Interviewer: The target is 7-carboxy-7-deazaguanine synthase (QueE) from Hyperthermus butylicus: MSRSARRKTSALNTVLRVVEVFASIQGEGPFTGTYSVFVRLAGCNLRCPFCDTRYAWSLEAGKPLGVEELVEEIARYEPSLVVITGGEPLLQRHPLNSLVEGLESLGLRVQLETNGILPAPARDEQLWRVYHVVSPKDVPVRVPGAKLHPSWVDYARATGRAWFKFLVANEQHVREVAEYVAKLGIPRSRVYIMPLTPEKLDMKELLELHSRIASLAVKWRLNFSPRLHLLVQLP

The starting design is an 84-residue minibinder: SPEDVIREIDETLAKVWELTVKALEAARRGNLEEAARYLREALELMRKAAELARRIGHEELEREIREYIELIERLIEIIREQRE

Modelled complex:
Amino acid sequence: MSRSARRKTSALNTVLRVVEVFASIQGEGPFTGTYSVFVRLAGCNLRCPFCDTRYAWSLEAGKPLGVEELVEEIARYEPSLVVITGGEPLLQRHPLNSLVEGLESLGLRVQLETNGILPAPARDEQLWRVYHVVSPKDVPVRVPGAKLHPSWVDYARATGRAWFKFLVANEQHVREVAEYVAKLGIPRSRVYIMPLTPEKLDMKELLELHSRIASLAVKWRLNFSPRLHLLVQLP
Amino acid sequence: SPEDVIREIDETLAKVWELTVKALEAARRGNLEEAARYLREALELMRKAAELARRIGHEELEREIREYIELIERLIEIIREQRE
Repeated sequence: MSRSARRKTSALNTVLRVVEVFASIQGEGPFTGTYSVFVRLAGCNLRCPFCDTRYAWSLEAGKPLGVEELVEEIARYEPSLVVITGGEPLLQRHPLNSLVEGLESLGLRVQLETNGILPAPARDEQLWRVYHVVSPKDVPVRVPGAKLHPSWVDYARATGRAWFKFLVANEQHVREVAEYVAKLGIPRSRVYIMPLTPEKLDMKELLELHSRIASLAVKWRLNFSPRLHLLVQLP
Repeated sequence: SPEDVIREIDETLAKVWELTVKALEAARRGNLEEAARYLREALELMRKAAELARRIGHEELEREIREYIELIERLIEIIREQRE
């Protein structure tokens, strides 16, 4: 089989369009509290009205970084977790698989954040082996173009490496989430509800919202996700 | 009705993203012509969706779809750079 110079060059020079790399804590979902390095990839296939990272929507917001250089940069932080987020990271799927391969070769633990519109990983992808937090945007507040790809439910069942996280503001939202996950066959143990935080809440309001949503999580027997980084004022 | 048109736009966007995944997978296997074919089909569907949004006067949705067109065009350019 031909080993074209273009194919070899592409593998050696695989690049990602990266908005930012920074250390913080994972403030959401099953790995809340973990010392993490965040890699925010450019480009998004949604325009969520309450997105707090609008600056990552355009691919032009990202700088091209070689995957090998990025692995070395991430490794210098000595993270307990590498969180790949964005925009929507799966838009850059091919170089993302290369990044995951590099990170795993160093024994680094990886978690992906996705809106779930693009399909779950195939078995022959490096992404198959990492953890995923899937945030569908078609419930409770539907964003145009959002539809969870059904492969994510199959992937979660097959691997146990996916969880589903939903922004909620009130009990009606929680009811809609409960109906949605039941219809899709997603077990409650894989479901997180998280406060939908409007911009410019003061700390008291933020704590009250967390308390209300946490109480609803208990009432509805769902997992609760904080937005811990907001509570402790980290990026 | 405008609600029926919005539902058609939603379905069209879902198909566009499926085509985008097929294109990225074809590019990963080195099938750059196949990848380009999928992305050109995705662009045609996006332009149809943008026209549908314009017809019902939904200016914000039309603007968002035109941003998605730019995203797909940029993905095609990135794939062409890999041919170099």

Where do they meet?

Designer: All structures and binding effects here are predictions, not experimental findings. The site is mostly target loops and helices. On binder helix 1, D10 and R28 form salt bridges with target R142 and D124, while L13, W17 and V21 cover target P144, G145, N45 and I117 to P119. On binder helix 3, E64, E67 and Y68 surround target R47, L71 meets target L59 and L91, and R74 pairs with target E60.

Interviewer: Does binding survive the binder mutations V21→A + E64→L intact?

Designer: No, predicted binding weakens sharply. V21 rests against target L118 and P119, and E64 against target R47, but the mutant has no reliable placement, so its contacts cannot tell us why. The starting design remains the current lead.

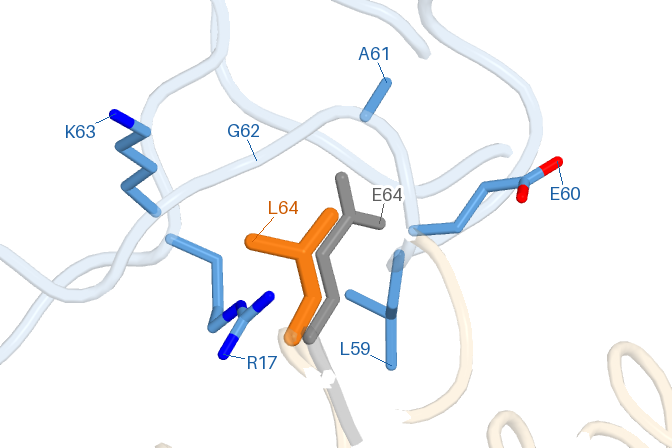
E64→L near target R17, L59 and E60, with the old binder overlaid on the new pose, the old side chain gray, the new orange and target residues blue. These views use one predicted model apiece and draw its polar contacts as dashes; the text counts only contacts that most of the models share.

Interviewer: Does W17→F + V21→A undermine what the current lead does well?

Designer: No, it is predicted to keep pace, so the lead stays. Phenylalanine keeps tryptophan's contacts with target N45 and I117 and adds L46 and G145. Alanine loses target L118 but retains P119. That tolerance casts suspicion on E64→L in the previous mutant.

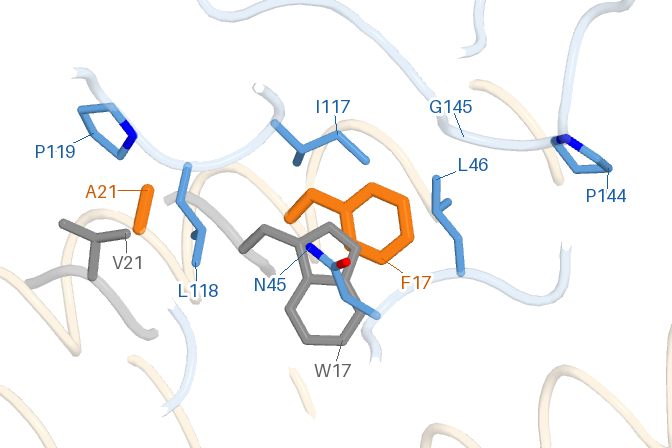
W17→F + V21→A beside target N45, I117, L118 and P119.

Interviewer: Would you expect Y68→S + L71→V to bind less well?

Designer: Yes, far weaker binding is predicted. Y68 lies across target N45, L46 and R47, hydrogen-bonding to the R47 backbone, while L71 touches two target leucines. Shrinking both probably removes too much buried surface, though no dependable pose emerges to confirm it.

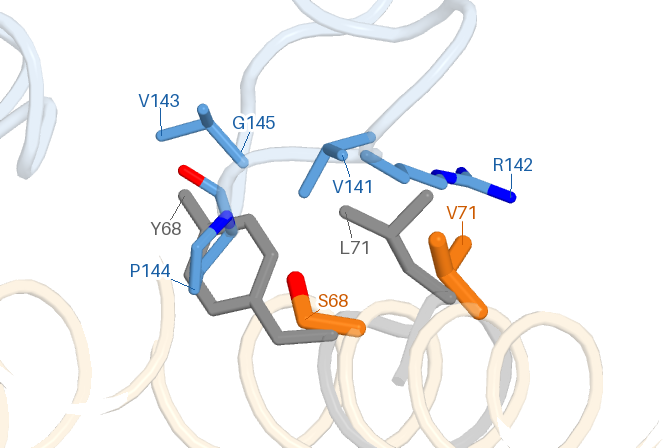
Y68→S + L71→V near target V141 to G145, with the old binder overlaid on the new pose.

Interviewer: Does binding hold up under V21→A + E67→W?

Designer: Yes, it improves greatly in the prediction, and this becomes the current lead. Position 67 trades its salt bridge with target R47 for contact with target C44 and W57, plausibly burying the large ring. A21 keeps target P119, and binder R28 gains target E125. Neither mutation is tested alone.

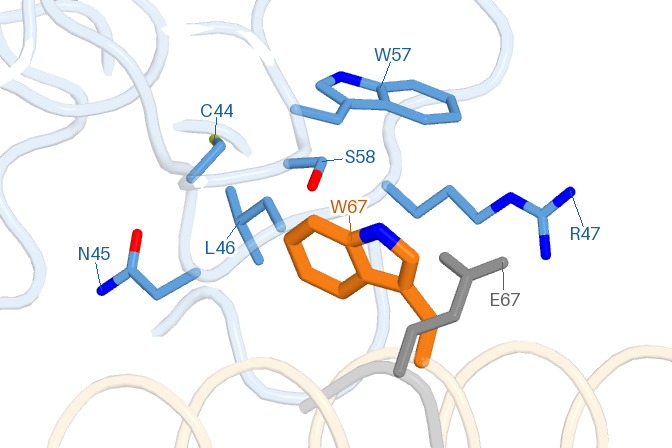
E67→W beside target C44, R47 and W57.

Interviewer: Does W67→E + L71→F undercut the current lead?

Designer: Yes, predicted binding falls steeply. The restored glutamate finds no lasting partner. F71 still meets target L59 and L91 but loses N45, and binder Y68 shifts its hydrogen bond from the backbone of target R47 to that of N45. The bulkier ring may be displacing the helix.

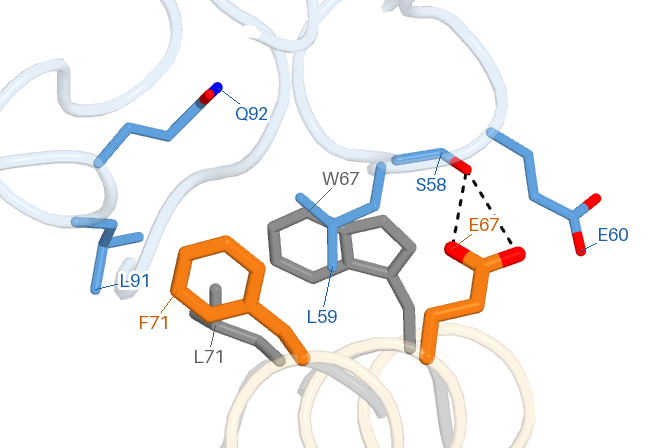
W67→E + L71→F near target L59 and L91, with the old binder overlaid on the new pose.

Interviewer: Is E64→M + W67→E expected to bind less well than the current lead?

Designer: No, better binding is predicted, and both mutations carry forward. Methionine keeps target R47 and extends its flexible, nonpolar chain to target P144. E67 gives up the tryptophan contacts but regains its salt bridge with target R47, and binder R28 forms one with target E125. Since glutamate works here, L71→F looks the likelier cause of the previous loss.

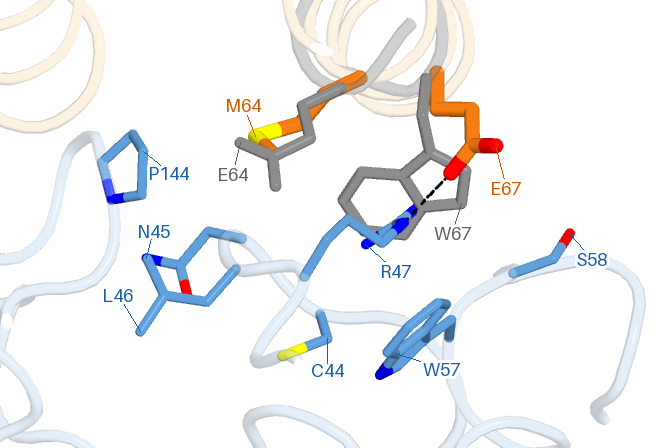
E64→M + W67→E among target R47, W57 and P144.

Interviewer: Does binding survive R29→Q?

Designer: Yes, it is predicted to stay about level, and the lead stands. R29, on helix 1, has no stable partner. In the mutant, the backbone of binder residues 27 to 29 hydrogen-bonds to target H94, but the salt bridge to target E125 disappears, perhaps cancelling any gain.

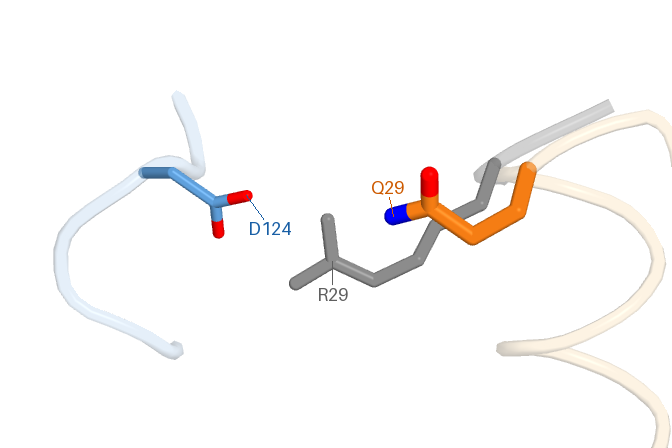
R29→Q with target D124.

Interviewer: Does M64→E + R74→M undermine the current lead?

Designer: No, it builds slightly on the predicted binding and takes over. Position 64 lets go of target P144. R74 pairs with target E60 but also sits near the positive target R17. Methionine touches target L59 and E60 without that repulsion, which may explain the edge.

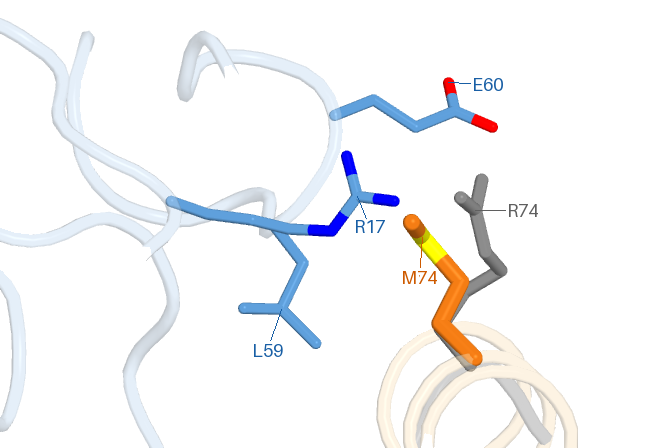
R74→M beside target R17, L59 and E60.

Interviewer: Should we expect T20→L + M74→R to bind less well?

Designer: No, comparable binding is expected, and neither mutation is kept. On helix 1, T20 only grazes target L91, whereas leucine reaches target L118. Arginine brings back both its salt bridge and its repulsion, so small effects may offset each other.

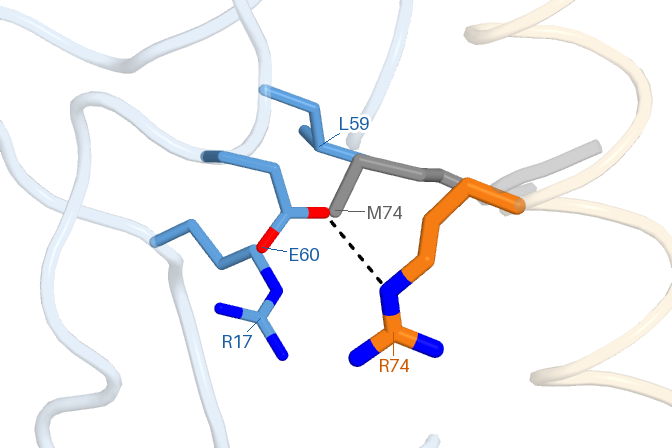
M74→R beside target R17, L59 and E60.

Interviewer: Does binding come through M74→R + Q82→L intact?

Designer: Probably not; the prediction leans weaker. Unlike Q82, leucine at this end of helix 3 contacts target L12, but R74 again sits near target R17. The extra nonpolar contact apparently brings no net benefit.

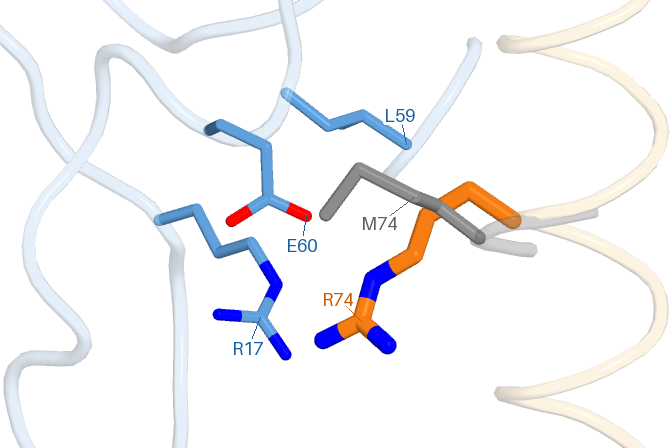
M74→R with target R17, L59 and E60.

Interviewer: Does M74→E erode what the current lead does well?

Designer: No, predicted binding improves slightly, making this the current lead. Glutamate keeps methionine's contacts with target L59 and E60, and binder Q82 gains target L12. Sitting near the negative target E60 should cost something, so the contacts don't fully explain the gain. Attraction to target R17 might compensate.

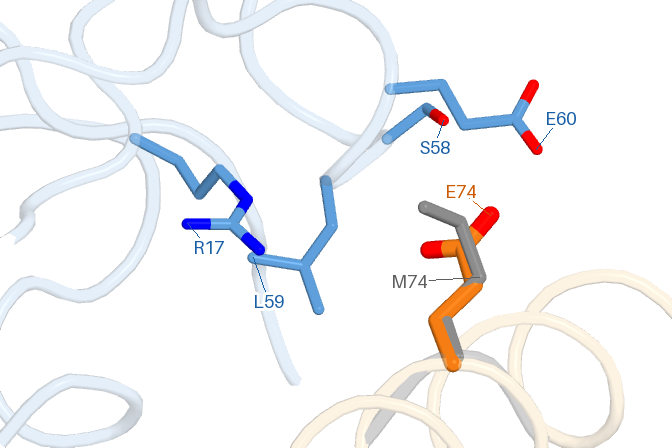
M74→E beside target R17, L59 and E60.

Interviewer: Would A14→S + E74→R be expected to bind less well?

Designer: No, similar binding is predicted, and the lead is unchanged. Either residue at 14, on helix 1, only brushes the target around G145. Arginine swaps repulsion from target E60 for a salt bridge, but puts a positive charge near target R17.

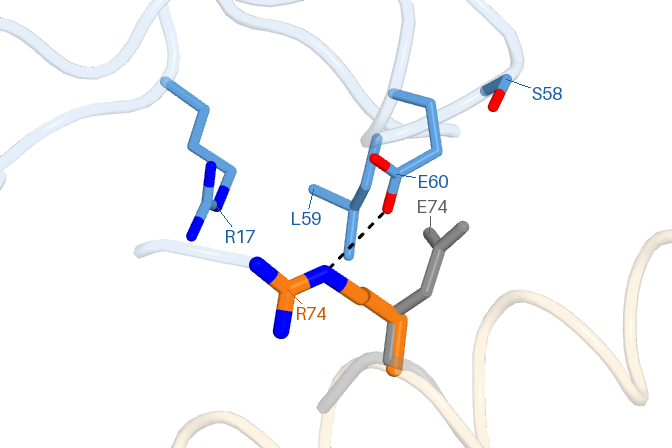
E74→R beside target R17, L59 and E60.

Interviewer: Does binding withstand T20→V?

Designer: Yes, it is modelled as about equal, so T20 stays in the lead. The two similarly shaped side chains both skim target L91. Elsewhere, the backbone of binder R83 gains a hydrogen bond to target K8, while binder W17 loses one to the backbone of target N45.

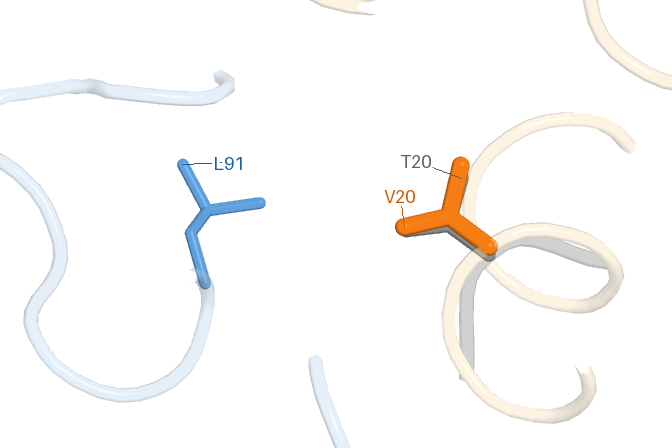
T20→V beside target L91.

Interviewer: Does L13→F + E74→R compromise the current lead?

Designer: No, it keeps pace in the prediction without replacing it. Phenylalanine covers target P144 and G145 as leucine does, and R74 makes its usual charge trade. Binder L61 loses target P144 and binder Q82 loses target L12, so the larger ring seems to add little.

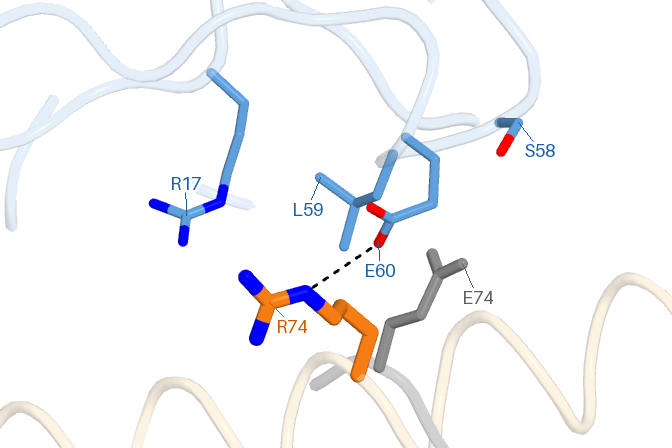
E74→R with target R17, S58, L59 and E60.

Interviewer: Would you expect E74→R + L75→Y to bind less well?

Designer: Yes, weaker binding is predicted. On helix 3, L75 rests on target L59. Tyrosine instead reaches target L12 and hydrogen-bonds to the backbone of target L91, while binder L24 loses its contact with that leucine. Since E74→R is tolerated in other mutants, disrupted leucine packing is the likelier cause.

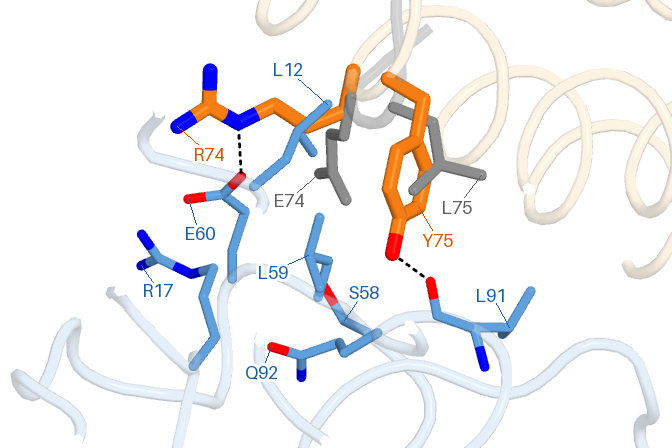
E74→R + L75→Y among target L12, L59, E60 and L91.

Interviewer: Does binding survive E25→Y + E74→R intact?

Designer: No, it is predicted to weaken. R74 regains its familiar neighbours, and neither residue at 25 holds on to the target. Binder L13 loses target P144, and binder W17 its hydrogen bond to target N45. Helix 1 may shift, but the contacts give no direct cause.

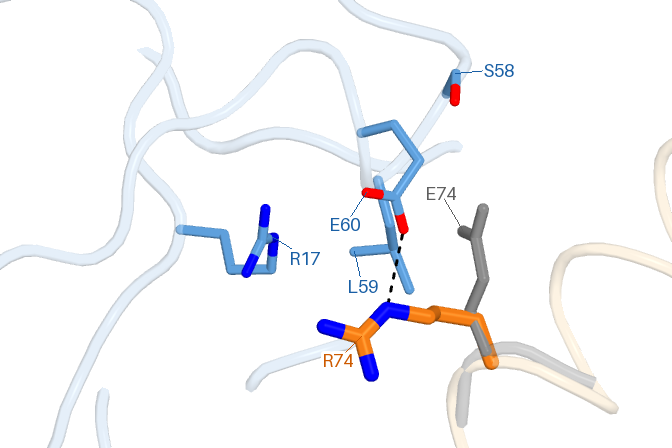
E74→R near target R17, L59 and E60.

Interviewer: Does T20→V + A27→E + E64→Q undermine the current lead?

Designer: No, it adds slightly to predicted binding, and all three are kept. E27 reaches target H94, where alanine has no lasting contact. V20 still only grazes target L91, Q64 stays against target R47 without a charge, and binder I78 gains target R17. T20→V alone is neutral, which hints that the other two matter more.

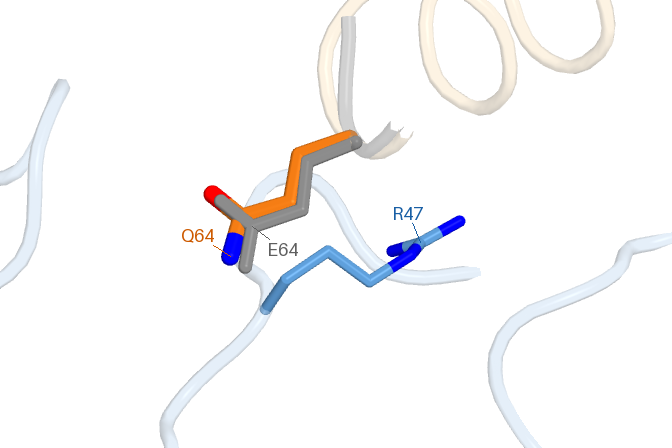
E64→Q beside target R47.

Interviewer: Which design comes out best overall?

Designer: That mutant, which is predicted to bind far better than the starting design. It carries T20→V + V21→A + A27→E + E64→Q + R74→E: SPEDVIREIDETLAKVWELVAKALEAERRGNLEEAARYLREALELMRKAAELARRIGHEELERQIREYIELIEELIEIIREQRE

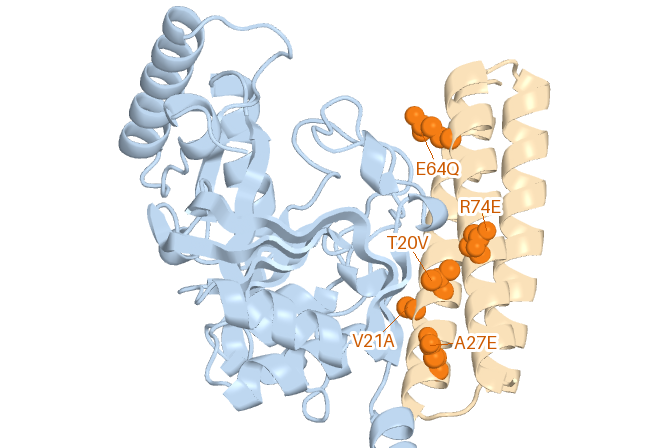
The whole final complex, with the target pale blue, the binder pale orange and side chains that differ from the start as orange spheres.

Interviewer: What does this target want from a binder?

Designer: The predictions favor two helices with a nonpolar centre and polar edges. On binder helix 1, that means leucine or phenylalanine at 13 against target P144, an aromatic at 17 against target N45 and I117, alanine at 21 over target P119, and L24 against target L91 and L118. Around them, binder D10, E27 and R28 meet target R142, H94 and D124.

On helix 3, they favor surrounding target R47 with Y68, E67 and glutamine, glutamate or methionine at 64, although tryptophan at 67 offers an alternative against target C44 and W57. Leucines at 71 and 75 suit the patch around target L59. At 74, glutamate or methionine seems modestly preferable to arginine, a reminder to judge a salt bridge alongside neighbouring charges.

They disfavor shrinking 68 and 71 together, aromatics at 71 or 75, leucine at 64 and tyrosine at 25, though each warning comes from paired mutations. Extra contacts at the rim often leave predicted binding no better, so preserving the central packing comes first.